The target was a Tox-PL-2 domain-containing protein from Cyanobacteriota, possibly a single domain of it. Its site spanned helices, strands and loops, mixing aromatic and aliphatic side chains with charged ones. The binder was a nanobody (VHH) of 116 residues.

Target sequence: MSDDELRQQISEIASKYKLFECNACALNIKNFLIQREISGKKVKIYTGSAKGKYGNIYNDDIGQNIATNGRHEGIAVQINGEELIFDNIHNKGIPKQEWLAKFYCLALDLGGQFEITEIEF

Starting design: QLQLVESGGGLVQAGGSLRLSCTASGSTITMGWFRQGPGKEREFVAVIIVGMGIAYYVDSVKGRFTISRDNAKNTLYLQMNSLKSEDTAVYYCAASKYFQEGLQYWGKGTRVTVSS

This is the structural model for those sequences.
């Protein structure tokens, strides 16, 4: 499978998921990759608190709140020498730095930052 | 550089109302209000995401204060109702140009005094 075909297949999987379905989206992309013996990473972001206003994550590209439990996740995959992250919002994949820059949480304006966890598979 | 100019501070009786304004000289992605009372550290009051008007408040002002923005004028407002003596502080306008940088731009502050 070429890298262009791989990107298209992952994008098709991700495009089936709606807002607040990031867990299912990431799981199905991961399962697809494992079945084809393709390595990747689950990338998880956390606001530092799920309580009240601190649990909200806003995405600038769609202009909406996309999480209320302070958590969001996507799948990172090497495509044509570049690490792209796919999720239910950015289903065609974007570079990690662009992906992180799209999200807002209150902690960013209070001296904090997203807590980032990467899990290889 | 982005400049922030506050106005609207003053002396007001407890239970009264006051509206603060903050005009930005350029584009912002978030804007907010912080305050520093006598002998206290600066504390968060309210913040707004400019593009969608989504706002967050510290619990002690929720229901009494309203943050809003006039996009055409690049002007942030804080409507303060049911004022209490503990609301006495210097109020600072703050802004960011990008989510990940945090609030990098600050005004000089406007003083609010709530008399009993």
């Amino acid at each position: 499978m070429s890298d262009d075909e791989l990107r298209q297949q992952i994008s098709e999987i991700a495009s089936k998921y709606k807002l607040f379905e990031c867990n299912a989206c990431a799981l199905n992309i991961k399962n697809f990759l494992i079945q084809r013996e393709i390595s990747g990473k689950k990338v998880k972001i956390y606001t530092g608190s799920a309580k009240g206003k601190y649990g909200n994550i806003y995405n600038d590209d769609i202009g909406q709140n996309i999480a209320t439990n302070g958590r969001h996740e996507g799948i990172a995959v090497q495509i044509n020498g570049e690490e792209l992250i796919f999720d239910n919002i950015h289903n065609k994949g974007i570079p990690k730095q662009e992906w992180l820059a799209k999200f807002y949480c209150l902690a960013l304006d209070l001296g904090g930052q997203f807590e980032i966890t990467e899990i290889e598979f | 550089q982005l400049q922030l100019v506050e106005s609207g501070g003053g002396l007001v009786q407890a239970g009264g109302s006051l509206r603060l304004s903050c005009t930005a000289s350029g584009s912002t992605i978030t804007m907010g209000w912080f305050r520093q009372g006598p002998g206290k550290e600066r504390e968060f009051v309210a913040v707004i995401i400019v593009g969608m008007g989504i706002a967050y408040y510290v619990d002690s002002v929720k229901g009494r204060f309203t943050i809003s923005r006039d996009n055409a004028k690049n002007t942030l407002y804080l409507q303060m109702n049911s004022l209490k003596s503990e609301d006495t502080a210097v109020y600072y306008c703050a802004a960011s140009k990008y989510f990940q940088e945090g609030l990098q731009y600050w005004g000089k502050g406007t003083r609010v005094t709530v008399s009993s």

All structures were modeled, so every binding effect here is a prediction rather than a measurement. Numbering is sequential along each chain, not by an antibody scheme, and residues belong to the binder unless marked as the target's.

At the start, Ile49, Met52 and Ile54 gathered around target Tyr58, while Thr30, Ile49 and Phe99 met target Tyr104. Phe34 and Phe44 rested on target Leu110. Thr30 hydrogen-bonded to target Asp109, and Asp59 formed a salt bridge with target Lys53.

In silico, the T30L+Q100F variant's affinity fell far below that of the running best, then the starting design. Leucine could not keep Thr30's hydrogen bond to target Asp109, and phenylalanine lacked the amide of Gln100, which had bonded to the backbone of target Leu100 and Phe103. No reliable pose emerged, and either loss could have been responsible.

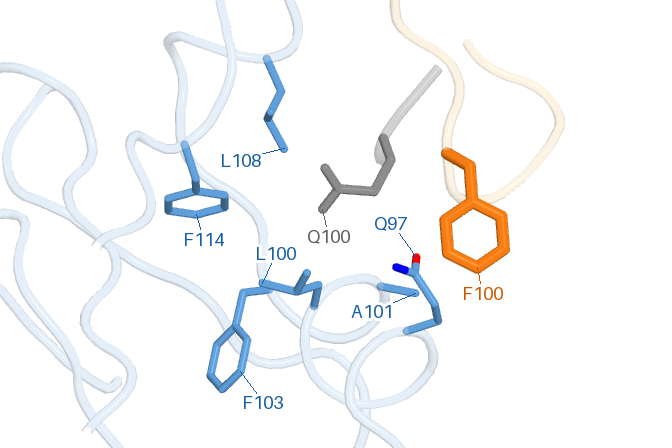
Q100F laid onto the earlier pose near target Leu100, Ala101 and Phe103, with the old side chain gray, the new one orange and the target's residues blue. Each close-up shows one of several predicted models, with close polar atoms joined by dashes; the text follows the consensus of the predictions, so the two can differ.

Owing to M52S, the modeled complex weakened greatly. Met52 had lain against target Tyr58 and Gly63, and the serine variant could not be placed with confidence. The shorter side chain may have given up packing that mattered in this particular sequence.

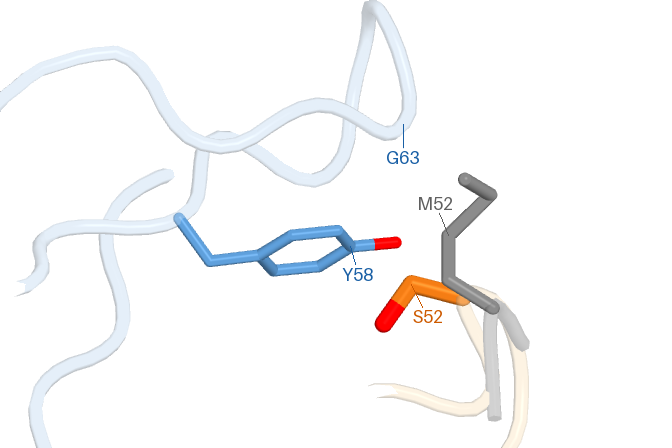
M52S laid onto the earlier pose, beside target Tyr58 and Gly63.

As a variant of the running best, I54V+L103D was predicted to be a much weaker binder. Ile54 had touched target Tyr58, and Leu103 target Asp109. The new pose was uncertain, but valine offers less packing surface, and aspartate would probably have set one negative charge beside another.

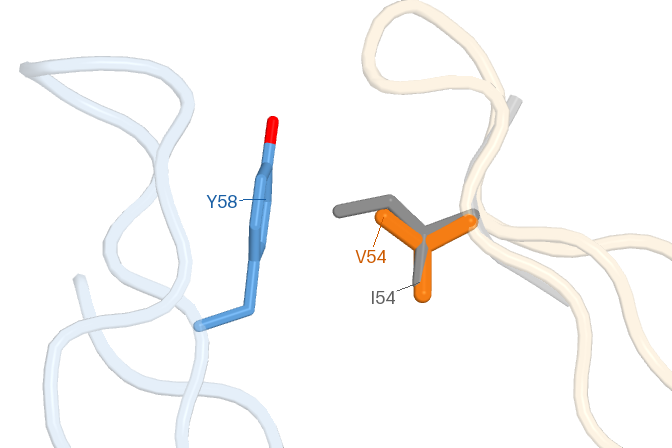
I54V superimposed on the earlier pose, next to target Tyr58.

On a quick computational pass, V47M+I54W seemed to hurt binding badly. Val47 had sat against target Asp109, and Ile54 against target Tyr58. Both replacements were larger and may have crowded the interface, though there was no dependable pose to confirm it.

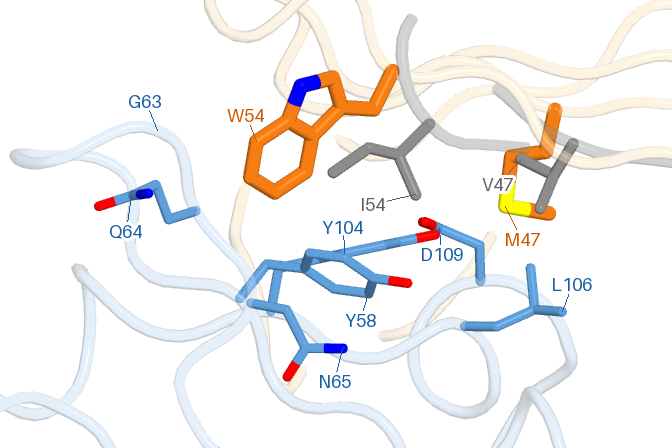
V47M+I54W with target Tyr58, Tyr104, Leu106 and Asp109.

The T30V variant's computed affinity declined steeply relative to the running best, and its placement was unresolved. Valine is close to threonine in shape and could in principle still pack against target Tyr104, but it has no hydroxyl. This single edit therefore suggested that the hydrogen bond to target Asp109 was important.

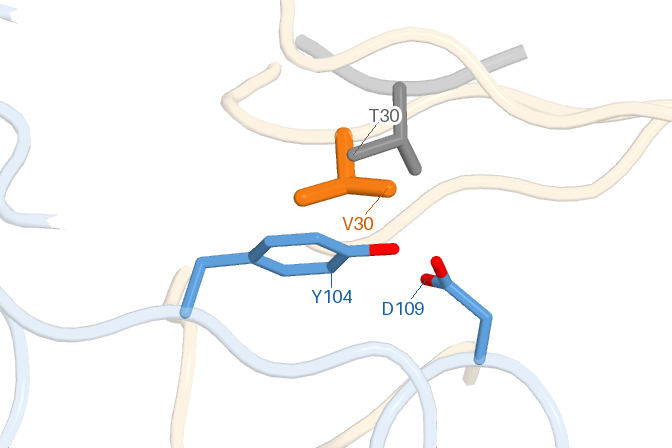
T30V beside target Tyr104 and Asp109.

With K97L+L103I, the predicted complex became far weaker. Lys97 had made no consistent contact with the target, while Leu103 had leaned on target Asp109. The variant gave no trustworthy pose, and the old contacts did not explain so large a drop.

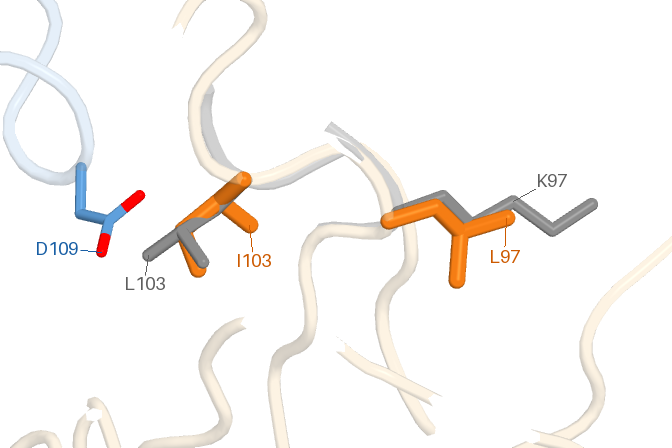
K97L+L103I shown with target Asp109.

M52I+L103Y was modeled as a much poorer binder than the running best. It put a branched residue where flexible Met52 had met target Tyr58 and Gly63, and a bulky ring where Leu103 had met target Asp109. Either shape may have fitted badly, but the new contacts could not be established.

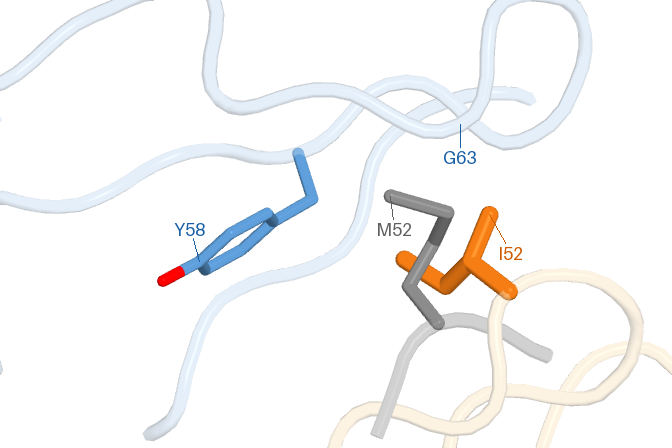
M52I next to target Tyr58 and Gly63.

A quick look at G51K+L103I suggested that it helped predicted binding. Gly51 had had no steady partner, whereas Lys51 formed a salt bridge with target Asp60 and a hydrogen bond to its backbone. Ile103 kept the packing against target Asp109 and added a backbone hydrogen bond to it. Engaging both acidic residues plausibly helped, though neither edit was tested alone. Both were carried forward in the new running best.

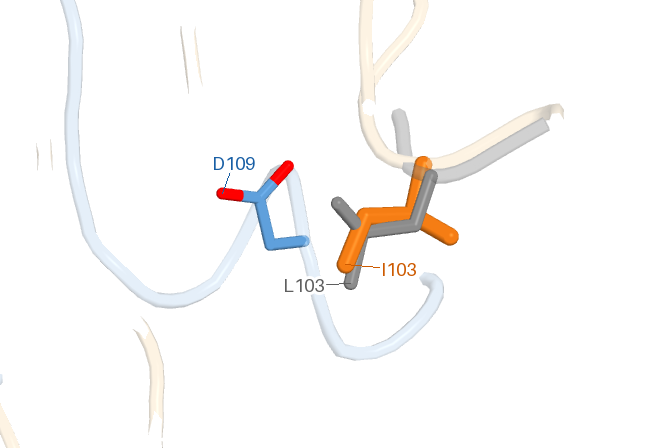
L103I beside target Asp109.

In silico, the affinity of M52S+S96A dropped far below that of the new running best. Met52 had still covered target Tyr58 and Gly63, while Ser96 had only grazed target Asp109. Without a credible pose, the effect of shortening the methionine could not be separated from that of losing Ser96's hydroxyl.

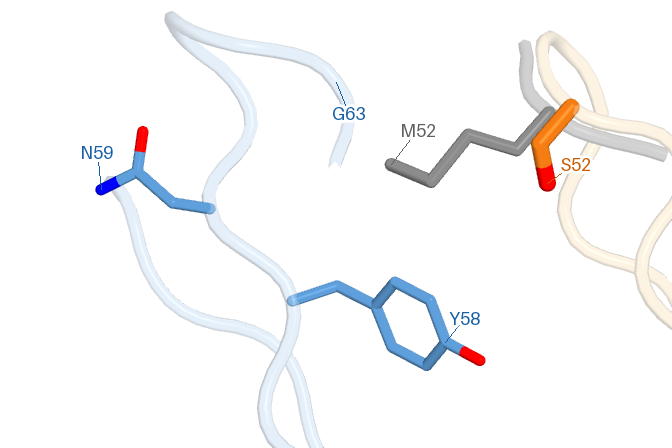
M52S overlaid on the earlier pose, with target Tyr58, Asn59 and Gly63.

Owing to T30S+G102H, the complex was predicted to weaken sharply, with no settled pose. Serine kept a hydroxyl but lacked the methyl group of Thr30, which had packed against target Tyr104 and Asp109. Histidine added a ring where Gly102 had just brushed target Leu108 and Asp109. Lost packing and crowding were both possible causes.

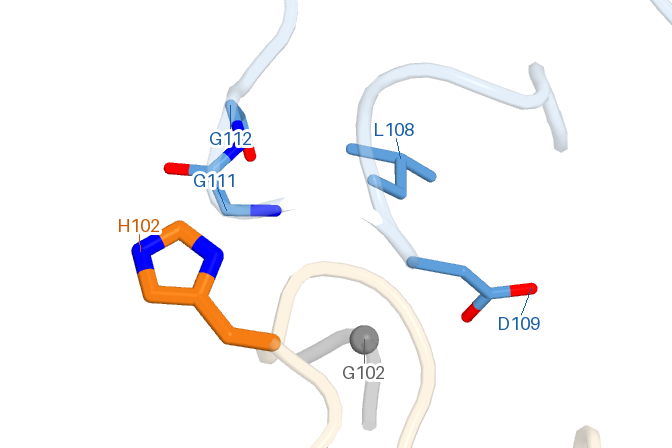
G102H near target Leu108, Asp109, Gly111 and Gly112.

As a variant of the running best, T30R+Q100I was expected to bind far more weakly. Arg30 still lay against target Tyr104 and Asp109, trading threonine's hydrogen bond for a salt bridge to the aspartate. Ile100 touched target Leu100 as well as Ala101, the residue Gln100 had contacted. Elsewhere, however, Phe34 lost target Leu110, and Ile103 lost its backbone hydrogen bond to target Asp109. The local gains apparently came at the cost of the wider fit.

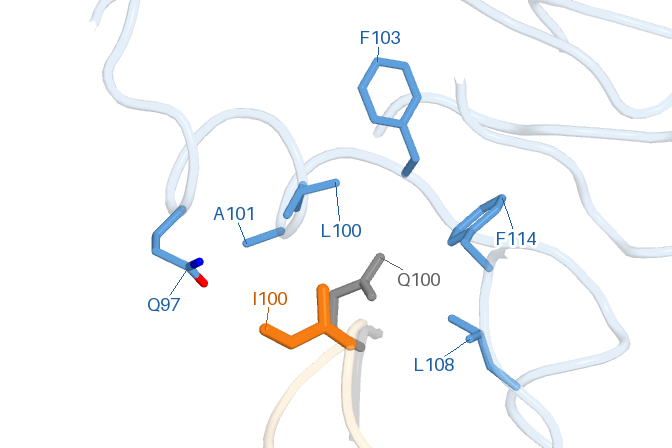
Q100I among target Leu100, Ala101, Phe103 and Leu108.

On a quick pass through the predictions, S96D+F99Q seemed very harmful to binding. Where Ser96 had scarcely reached target Asp109, Asp96 pressed a like charge against it, and Ile103's backbone bond to that residue disappeared. Gln99 kept Phe99's contacts with target Phe103 and Tyr104 and bonded to the backbone of target Lys102 and Phe103, but no longer met target Asp60. Repulsion, loss of the ring, or both probably outweighed the new bonds.

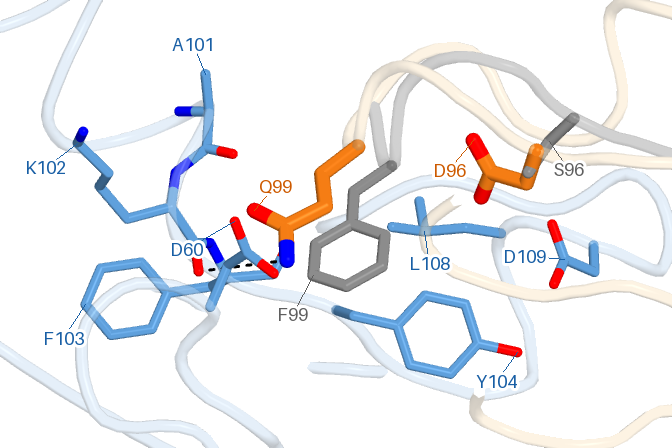
S96D+F99Q with target Asp60, Lys102, Phe103, Tyr104 and Asp109.

The I49P+Y56G variant's modeled affinity was far lower than that of the running best. Ile49 had spanned target Tyr58 and Tyr104, while Tyr56 had rested on target Lys53 and Leu106 and hydrogen-bonded to target Tyr58. No clear binding mode remained. Glycine removed a whole side chain, and proline may have distorted the backbone.

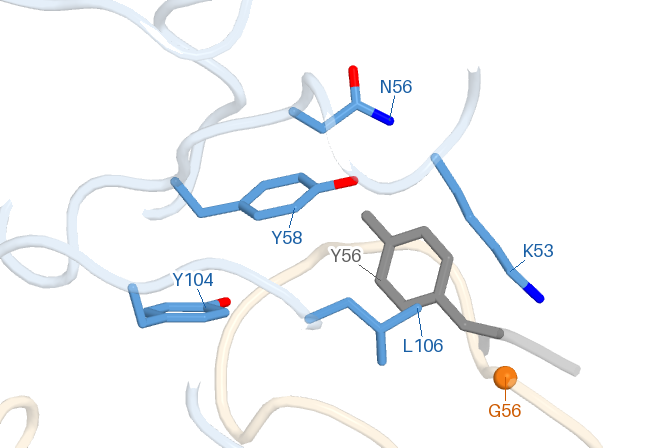
Y56G near target Lys53, Asn56, Tyr58 and Leu106.

With M52S+E101G, the computed complex strengthened. Ser52 retained methionine's contacts with target Tyr58 and Gly63 and added a hydrogen bond to the tyrosine. Glu101 had had no stable contact, and Gly101 lightly touched target Leu108. Phe99 gained target Lys102, although Thr30's packing on target Asp109 and Lys51's salt bridge were lost.

Since M52S had fared badly twice before, its effect seemed to depend on context. Removing Glu101 may have relaxed the loop or eased repulsion from the site's acidic residues, but that edit was never isolated. Both edits entered the running best.

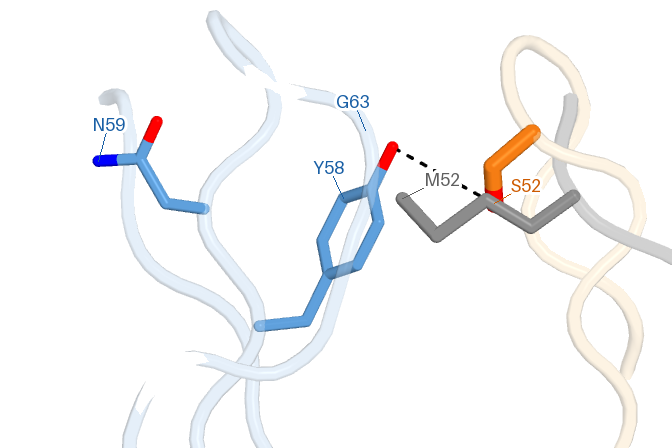
M52S with target Tyr58, Asn59 and Gly63.

I54F was predicted to make a much weaker binder than this running best, and it could not be positioned reliably. Ile54 had packed against target Tyr58. As with the earlier variant containing tryptophan there, the result suggested little room for an aromatic ring.

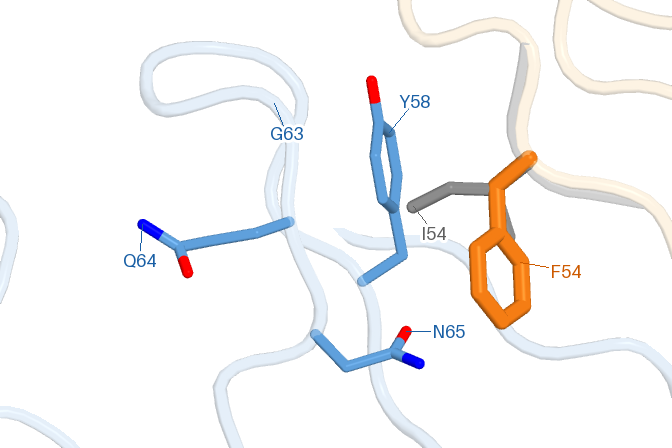
I54F laid onto the earlier pose, near target Tyr58, Gly63, Gln64 and Asn65.

At a glance, I54Q+Y56N seemed to damage predicted binding severely. Polar amides replaced the side chains that had covered target Tyr58, Lys53 and Leu106, and Tyr56 had also hydrogen-bonded to target Asn65. Lost nonpolar surface was a likely cause, though the resulting pose was too uncertain to interpret.

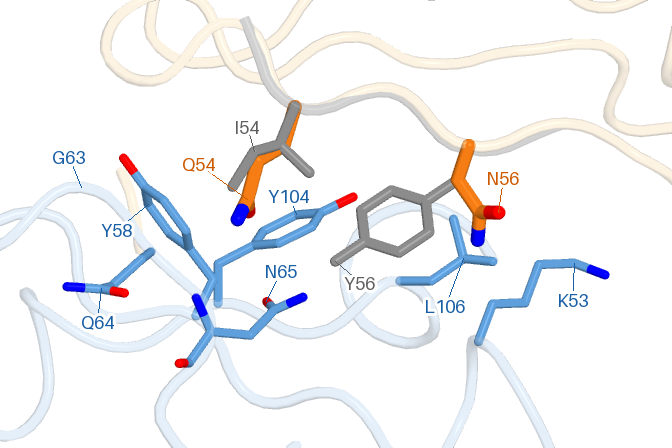
I54Q+Y56N superimposed on the earlier pose, with target Lys53, Tyr58, Asn65 and Leu106.

In silico, the I29K variant's affinity improved over the running best. Ile29 had only skimmed target Asp60, whereas Lys29 formed a salt bridge with it. This lone edit probably helped by giving the aspartate a positive partner again, after its salt bridge with Lys51 had lapsed. I29K was carried forward.

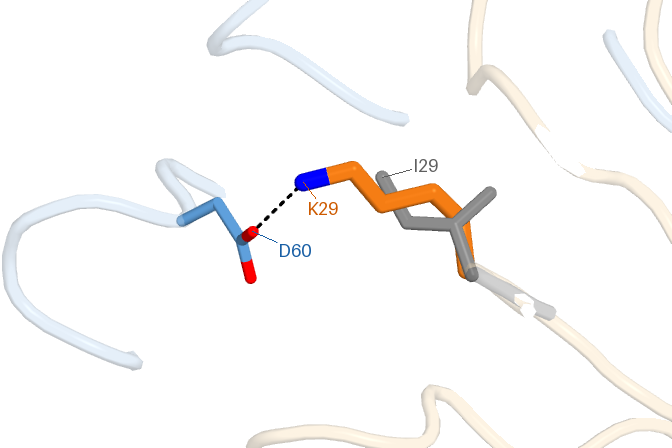
I29K beside target Asp60.

Owing to K51Y+F99W, the modeled complex weakened. Tyr51 leaned on target Gly63 in place of lysine's hydrogen bond to the backbone of target Asp60, and Trp99 reached the same residues as Phe99. Tyr56 also lost a hydrogen bond to target Asn56, as did Gln100 to the backbone of target Leu100. The larger rings seemed to add too little packing to repay those losses.

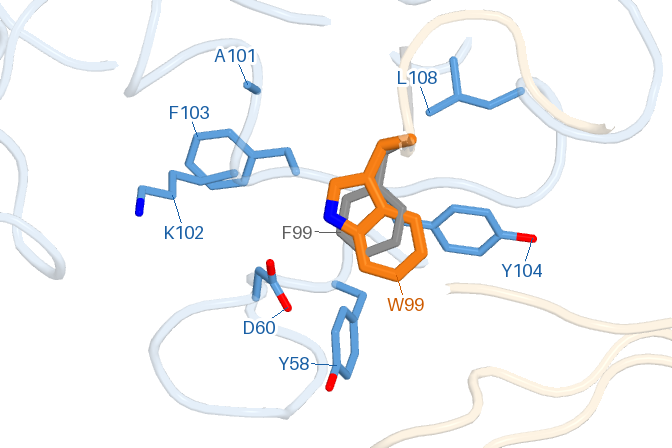
F99W among target Tyr58, Asp60, Lys102, Phe103 and Tyr104.

The best design overall was therefore the one carrying I29K+G51K+M52S+E101G+L103I. It was predicted to bind far better than the start, with a confidently modeled interface.

Final design: QLQLVESGGGLVQAGGSLRLSCTASGSTKTMGWFRQGPGKEREFVAVIIVKSGIAYYVDSVKGRFTISRDNAKNTLYLQMNSLKSEDTAVYYCAASKYFQGGIQYWGKGTRVTVSS

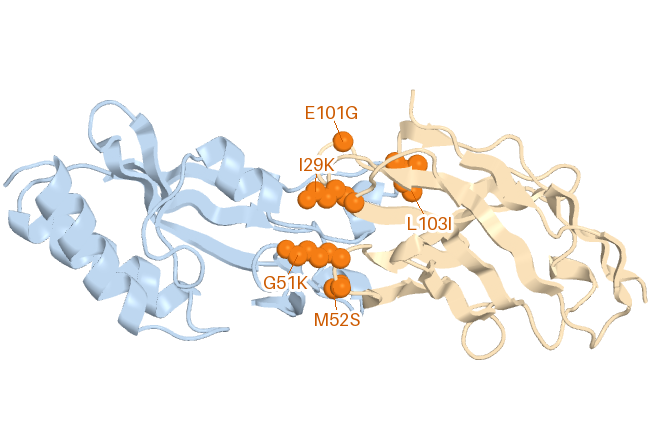
The whole final complex, with the target pale blue, the binder pale orange and side chains that differ from the start as orange spheres.

Against this target, the predictions favored a closely fitted nonpolar surface: Ile49 and Phe99 on target Tyr58 and Tyr104, Ile54 on target Tyr58, Tyr56 on target Lys53 and Leu106, and Phe34 and Phe44 on target Leu110. Around it they favored specific polar partners, with lysines at 29 and 51 for target Asp60, and the Thr30 hydroxyl and Ile103 backbone for target Asp109. The best design also kept Gln100 bonded to the backbone of target Leu100 and Asp59 paired with target Lys53, although positions 34, 44 and 59 were never varied. Serine at 52 was favored only alongside glycine at 101.

The predictions disfavored variants that replaced Thr30, changed the size or polarity of Ile54, removed the ring at 56 or 99, or placed an acid at 96 or 103 near target Asp109. Much of that evidence came from paired edits, so the clearest cases were for keeping Thr30 and Ile54 and for offering target Asp60 a positive charge.